Side-chain requirements for a nanobody against a 3'-5' exonuclease domain-containing protein

A surface that mixes hydrocarbon side chains with exposed backbone and charge poses a chemical problem: a binder must cover the nonpolar parts while compensating any polar groups it removes from water. The site studied here, formed by helices and loops of a 3'-5' exonuclease domain-containing protein from Alphaproteobacteria, was of this kind.

Target sequence: MRFYKNDLPSELLTDEVLSKPVAIDTETTGLSHVHHRLCLVQLCWGDGVCHLVQIDRKLQPAPNLIKLLRQDSDKLFHFARFDVARLYQTFGVLPLGFIYCTKIASRIARTSTDRHSLGELTRSLLGIDISKAEQSSYWGAEVLTDSQKSYAAADVLYLHQIRDKLNQMMEREGLYDLFKVTCDFIRGRVLLDAAGYQIDIFAHHIPRSFG

Starting nanobody (VHH) sequence: EVQLLESGGGLVQPGGSLRLSCAASGFTILIEFMSWVRQAPGKGPEWVSGILAVINKIYYADSVQGRFTISRDNSKNTLYLQMNSLRAEDTAVYYCARTSPYPGVSPDLDAYIFSRGQGTLVTVSS

Folding the sequences together gives this model.
């Protein structure tokens, strides 16, 4: 596990690294993008090494994170809508490349269950238990505990393996193209969130507002 | 293809005003962080102002705060910079740019610029 303040080191961003799928997660002070801020960005390239970038309350330069987000490589998230929204709010950038959401993949591939959390996917697909102990902890602290760092690192460690399992399931059933088109809308959903459209814009049932 | 076309520069006396325009095509200014960047003769580039319109975040450099106003017309995909109380030190080529938010303290402004136009010259002289 590697820990940095405000940005990735430039020596990390080789051409090889920039071309590979990267797993990304975030931690915030809360769920509201209006009232809560980005505190931590976690990154992993599927090699067992997690990179943790702590974001100051006063935004500092982050040209290396921005460069990474603007590469055409795949970006892997669990529940991408949330994390992509935070990255956009903070850095003014929607990640380029294919935004792969393991939660969407699970909902498409695994219709026999309602359990699509990262912990459930890690357990059911990989046989690995990950802790929830720090899920609700305060991420805005100036100094993060080792327990918080270990928890945050675990959230990106397994996304490549989870993707591979979910892709295999979807390909077996001919569902990957449906999944891909669904994920292409994540940017649109994040922009709707940013513009204040809090409703499901495709919903039919708003009878008093249904013009 | 992304294109940015600045206009509205010219010669103006100190204390005067100018309004710069930037017509954008190939992308939507509503959702990009848009900036004005200027470069005086013989100097490095200087960030002036930025806007992320979709979330109403607007920023100004200290040197222009209170004198300059960034705005946009989303229906025309056009960015504006209203420059009032102009001074000789405002003389520069002004560029419209797609950028990330710039904190105003880094010497490497180019790392934050994703695309920019050809610029429009503003000369403030008596």
């Amino acid at each position: 596990m590697r820990f940095y303040k405000n940005d990735l080191p430039s020596e990390l961003l080789t051409d090889e690294v920039l071309s590979k799928p990267v797993a990304i997660d975030t931690e915030t002070t809360g769920l509201s993008h209006v009232h809560h801020r980005l505190c931590l960005v976690q990154l992993c390239w599927g090699d067992g090494v997690c990179h943790l970038v702590q974001i100051d309350r006063k935004l500092q330069p982050a040209p290396n994170l921005i460069k990474l987000l603007r590469q055409d490589s795949d970006k892997l998230f669990h529940f991408a809508r949330f994390d992509v929204a935070r990255l956009y709010q903070t850095f003014g950038v929607l990640p380029l490349g294919f935004i792969y959401c393991t939660k969407i993949a699970s909902r498409i591939a695994r219709t026999s269950t309602d359990r699509h959390s990262l912990g459930e996917l890690t357990r059911s697909l990989l046989g690995i238990d990950i802790s929830k102990a720090e899920q609700s902890s305060y991420w805005g602290a100036e100094v993060l505990t080792d327990s918080q760092k270990s928890y945050a690192a675990a959230d990106v460690l397994y996304l490549h393996q989870i993707r591979d399992k979910l892709n295999q399931m979807m390909e077996r059933e001919g569902l990957y193209d449906l999944f891909k088109v669904t994920c292409d809308f994540i940017r649109g959903r994040v922009l709707l969130d940013a513009a204040g459209y809090q409703i499901d814009i495709f919903a039919h049932h708003i009878p008093r507002s249904f013009g | 293809e992304v294109q940015l076309l600045e206009s509205g520069g010219g010669l103006v006396q100190p204390g005067g005003s100018l309004r710069l325009s930037c017509a954008a095509s190939g992308f939507t200014i509503l959702i990009e962080f848009m900036s004005w960047v200027r470069q005086a003769p013989g100097k490095g580039p200087e960030w002036v102002s930025g806007i992320l319109a979709v979330i109403n975040k607007i920023y100004y450099a200290d040197s222009v705060q209170g004198r300059f106003t960034i705005s946009r017309d989303n229906s025309k995909n056009t960015l504006y910079l209203q420059m009032n109380s102009l001074r000789a030190e405002d003389t520069a080529v002004y560029y419209c740019a797609r950028t990330s938010p710039y904190p105003g303290v880094s010497p490497d402004l180019d790392a934050y610029i994703f695309s920019r136009g050809q610029g429009t010259l503003v000369t403030v002289s008596s």

All structures and effects on binding were computed by a predictive model, and none was measured. Residues were numbered sequentially along each chain, without an antibody numbering scheme. Each variant was compared with its parent, the best design at that point.

1. Leu52Tyr, in CDR2, reduced predicted binding, and the starting design remained the parent. Neither molecule could be placed reliably on the target, so no contacts were available to explain the difference.

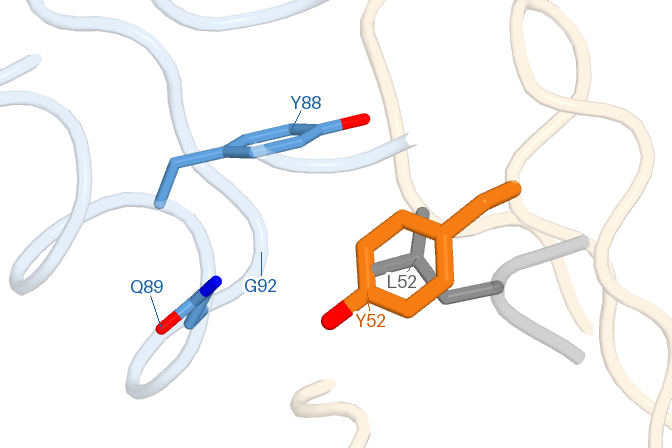
Leu52Tyr, with the old side chain in gray, the new one in orange, and target Tyr88, Gln89 and Gly92 in blue. The close-ups each come from a single predicted structure, whose polar contacts are dashed; some don't hold up in repeat predictions, and the text doesn't count them.

2. Val54Ile, also in CDR2, strengthened the modelled interaction and was carried forward. Whereas the parent's placement had been uncertain, Ile54 rested against target Tyr88, Leu191, Ala194 and Ala195. Its extra carbon probably filled this nonpolar, helical patch more completely.

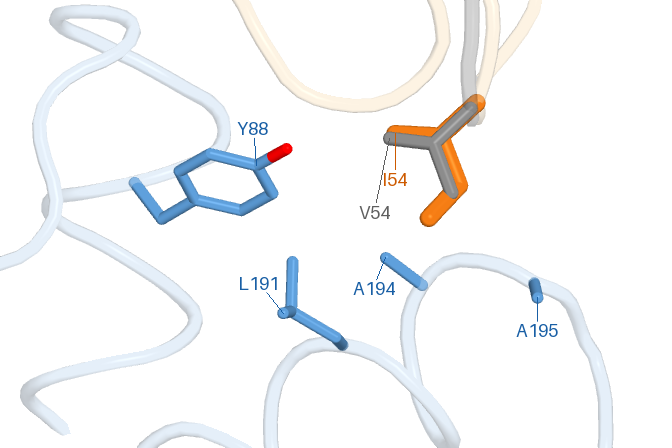
Val54Ile beside target Tyr88, Leu191, Ala194 and Ala195.

3. Phe33Thr, in CDR1, was expected to reduce affinity greatly and was discarded. Phe33 had only grazed target Gly92, yet the threonine variant had no dependable binding mode. So marginal a contact did not explain the loss.

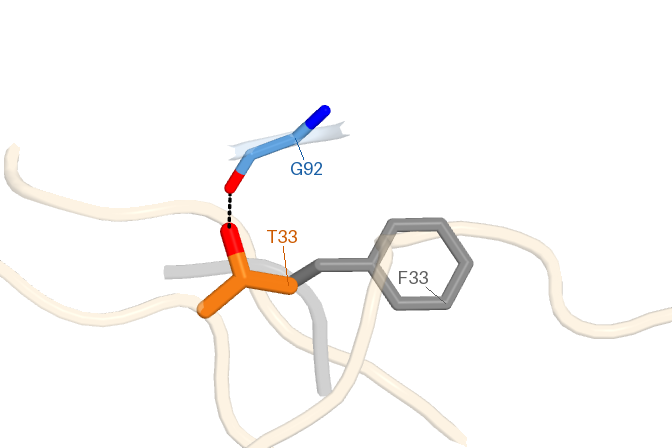
Phe33Thr beside target Gly92.

4. Tyr112Phe, in CDR3, left predicted binding essentially unchanged, and tyrosine was retained. Tyr112 had lain against target Pro61, Ala62, Pro63 and Ile66 and hydrogen-bonded to the Ala62 backbone. Phenylalanine gave up that bond and the Ile66 contact but kept the rest, suggesting that the ring mattered more than its hydroxyl.

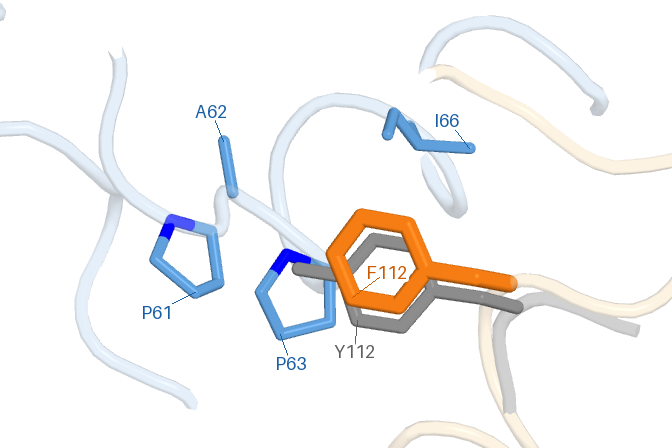
Tyr112Phe with target Pro61, Ala62, Pro63 and Ile66.

5. With Phe114Glu, in CDR3, computed binding went down sharply, and the parent stood. Phe114 had covered target Ile66, Arg70 and Val93, whereas the variant could not be positioned with confidence. Despite the nearby arginine, a carboxylate was presumably a poor substitute for a ring against largely nonpolar neighbours.

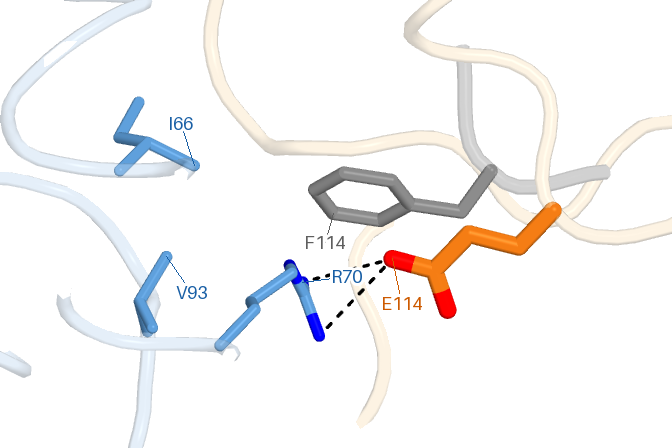
Phe114Glu with target Ile66, Arg70 and Val93.

6. Ile31Ser, in CDR1, made the modelled interaction much weaker and was rejected. Ile31 had touched target Leu191 while its backbone hydrogen-bonded to target Tyr88, and no reliable complex emerged with serine. Because serine offers the same backbone groups, the missing hydrophobic bulk was the likelier cause.

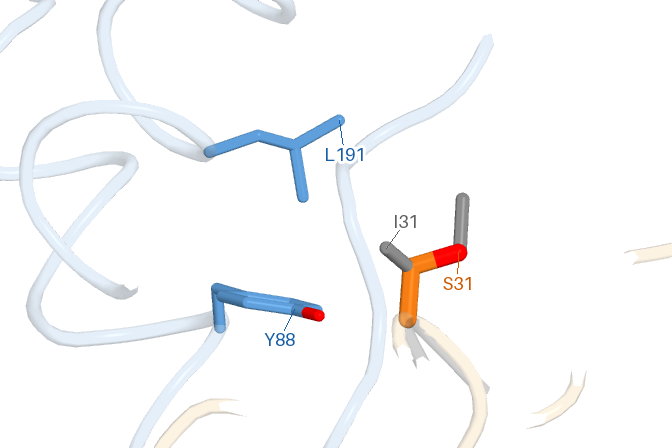
Ile31Ser laid onto the parent's pose, with target Tyr88 and Leu191.

7. Pro101Leu, in CDR3, greatly improved predicted binding and gave the new parent. Proline had contacted target Phe91 and Gly92. Leucine packed against target Leu59 and Phe91 and formed a main-chain hydrogen bond with the Phe91 backbone. Proline lacks an amide hydrogen, so the edit may have supplied both a backbone donor and a farther-reaching nonpolar side chain.

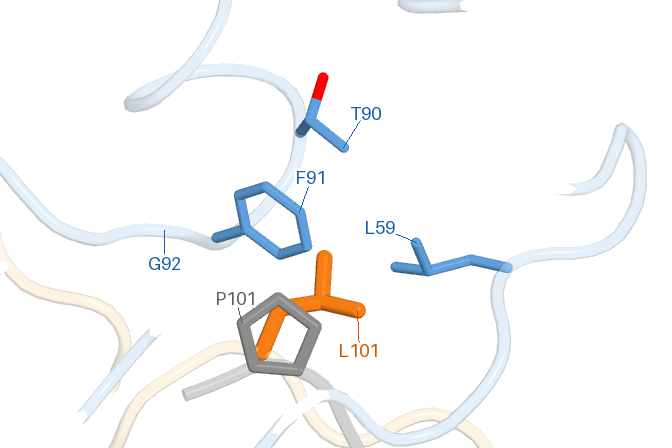
Pro101Leu with target Leu59, Thr90, Phe91 and Gly92.

8. Phe114Asp was expected to hurt binding severely and was not kept. The ring's packing against target Ile66, Arg70 and Val93 gave way to a glancing contact with Arg70. Binder Arg98 no longer sat near the like charge of target Arg70, but any relief was apparently outweighed by the lost packing.

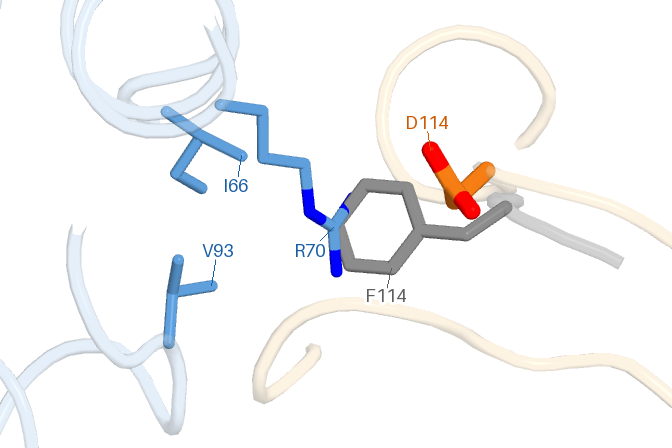
Phe114Asp with target Ile66, Arg70 and Val93.

9. Phe33Ala was expected to enhance affinity and was adopted. Alanine settled against target Gly92, which phenylalanine had scarcely reached. Binder Tyr102 gained contacts with target Leu59 and Gln60, while binder Leu101 and Pro103 left Leu59 and binder Tyr112 lost its hydrogen bond to target Ala62. A methyl group may have allowed a fit that polar, branched threonine did not, although those edits were made in different parents.

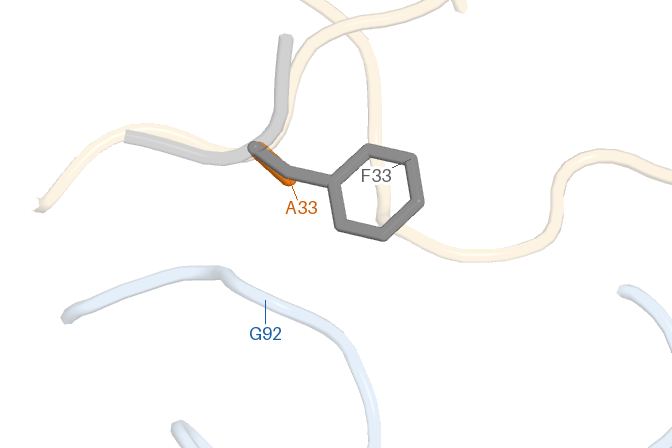
Phe33Ala beside target Gly92.

10. Computed binding went up with Ser100Ala, in CDR3, and this variant became the parent. Both residues touched target Ile66, a hydrocarbon neighbour that plausibly suited alanine better than a hydroxyl-bearing side chain. Binder Leu101 also gained target Gly92, and binder Pro103 gained target Gln60 and Pro61. Meanwhile, binder Ala33 and Tyr102 lost their recently acquired contacts, so a shift of the loop may have contributed.

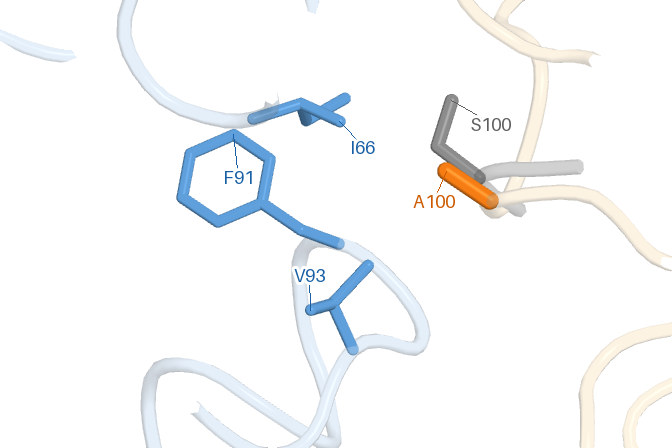
Ser100Ala with target Ile66, Phe91 and Val93.

11. Tyr112Asp weakened the modelled interaction greatly and was dropped. In this parent, tyrosine again hydrogen-bonded to the target Ala62 backbone and lay against Pro63 and Ile66, whereas aspartate only brushed target Pro61, Pro63 and Ile66. Binder Tyr102 took over the Ala62 bond, but binder Ile54, Ala100 and Leu101 lost contact with target Ala194, Ile66 and Phe91, respectively. Given the tolerance of phenylalanine, the ring appeared to support packing across the interface.

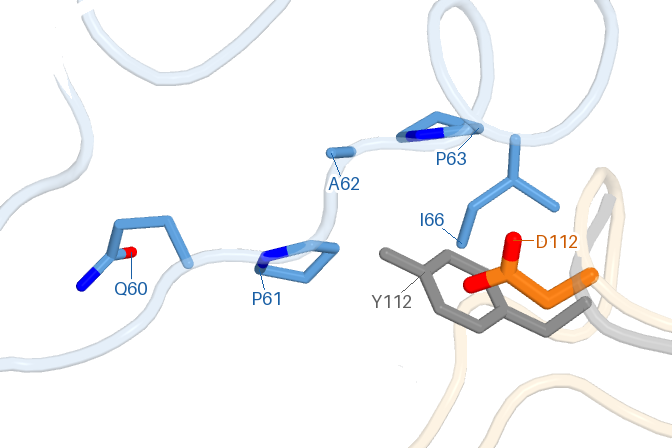
Tyr112Asp with target Gln60, Pro61, Ala62, Pro63 and Ile66.

12. Leu101Ser reduced predicted binding, so leucine stayed. Serine preserved both the backbone hydrogen bond and the packing with target Phe91, but lost target Gly92. The larger nonpolar side chain thus seemed to contribute something beyond the bond.

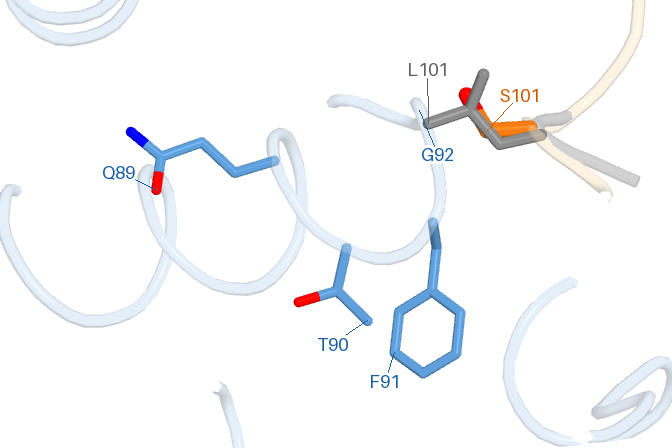
Leu101Ser with target Gln89, Thr90, Phe91 and Gly92.

13. With Leu101Gly, computed binding fell steeply, and the parent was retained. The backbone bond to target Phe91 survived, but packing against Phe91 and Gly92 did not. Binder Pro103 also lost target Gln60 and Pro61, and binder Asp108 lost target Pro63. New contacts, including a hydrogen bond from binder Lys57 to the target Gln89 backbone, did not compensate. The order of leucine, serine and glycine suggested a need for side-chain packing, with glycine's flexibility a possible further cost.

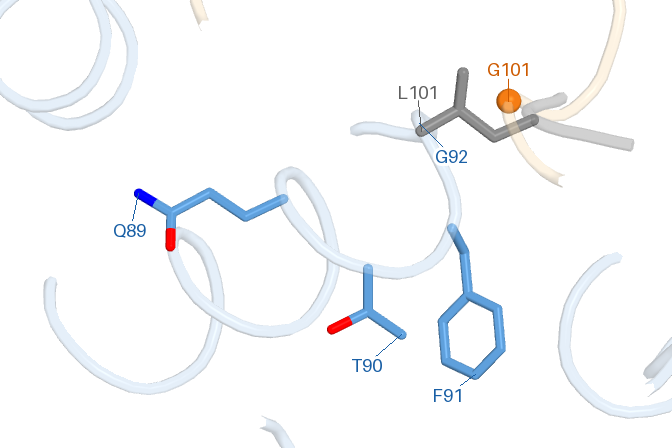
Leu101Gly with target Gln89, Thr90, Phe91 and Gly92.

14. Asp108Ser, in CDR3, made no appreciable difference to predicted binding and was not adopted. Either side chain rested against target Pro63, although binder Ser106 lost its contact with target Pro61 in the variant. The negative charge appeared dispensable.

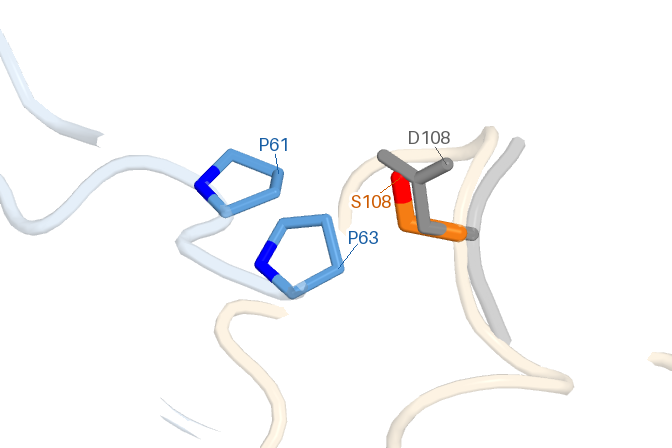
Asp108Ser with target Pro61 and Pro63.

15. Phe114Asp, now made in the parent carrying Ala33 and Ala100, was expected to reduce affinity and was again rejected. Aspartate merely skimmed target Arg70 and lost the ring's contacts with Ile66 and Val93, while binder Arg98 once more moved out of range of Arg70. This time the backbones of binder Ala111 and Tyr112 hydrogen-bonded to target Arg70, which may explain why the penalty was smaller than in variant 8.

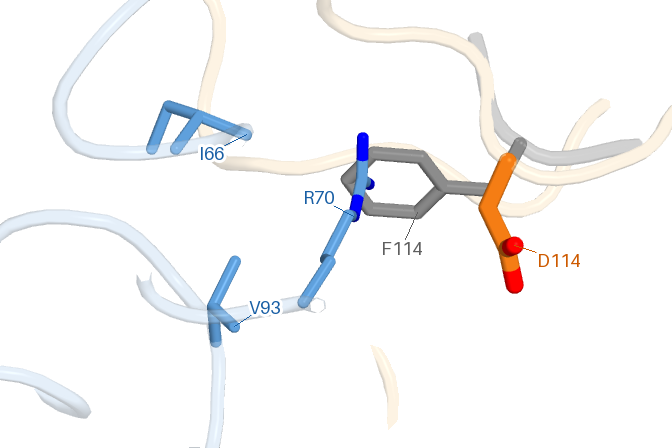
Phe114Asp in the later parent, with target Ile66, Arg70 and Val93.

The best design overall was variant 10, which carried Phe33Ala/Val54Ile/Ser100Ala/Pro101Leu. Its predicted binding was far better than that of the starting design, and its interface was modelled with confidence.

Final sequence: EVQLLESGGGLVQPGGSLRLSCAASGFTILIEAMSWVRQAPGKGPEWVSGILAIINKIYYADSVQGRFTISRDNSKNTLYLQMNSLRAEDTAVYYCARTALYPGVSPDLDAYIFSRGQGTLVTVSS

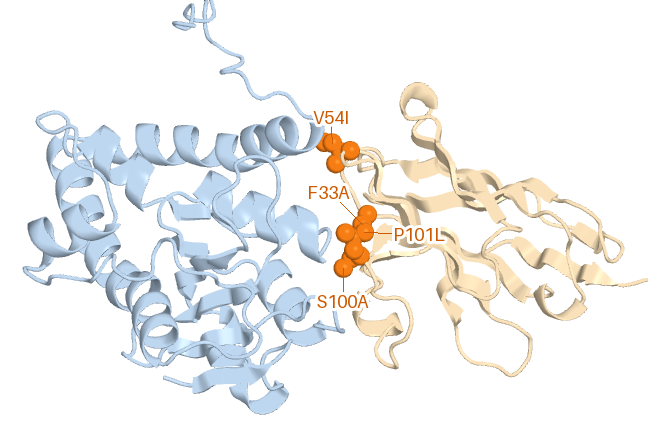
The final complex, with the target in pale blue, the binder in pale orange and the side chains that differ from the start as orange spheres.

Taken together, the predictions favoured a largely nonpolar binding face, supported by hydrogen bonds involving the backbone. Against the target patch of Tyr88, Leu191, Ala194 and Ala195, they preferred isoleucine at binder positions 31 and 54. In CDR3 they favoured leucine at 101, combining packing with a backbone bond to target Phe91; an aromatic ring at 112, against the target segment from Pro61 to Ile66; and phenylalanine at 114, over target Ile66, Arg70 and Val93. Alanine was the best residue tried at binder positions 33 and 100, while 108 accepted aspartate or serine.

The predictions disfavoured acidic replacements for the binder's rings at 112 and 114, even beside a target arginine. They also argued against proline or a small residue at 101, serine at 31 and, on less interpretable evidence, threonine at 33 and tyrosine at 52.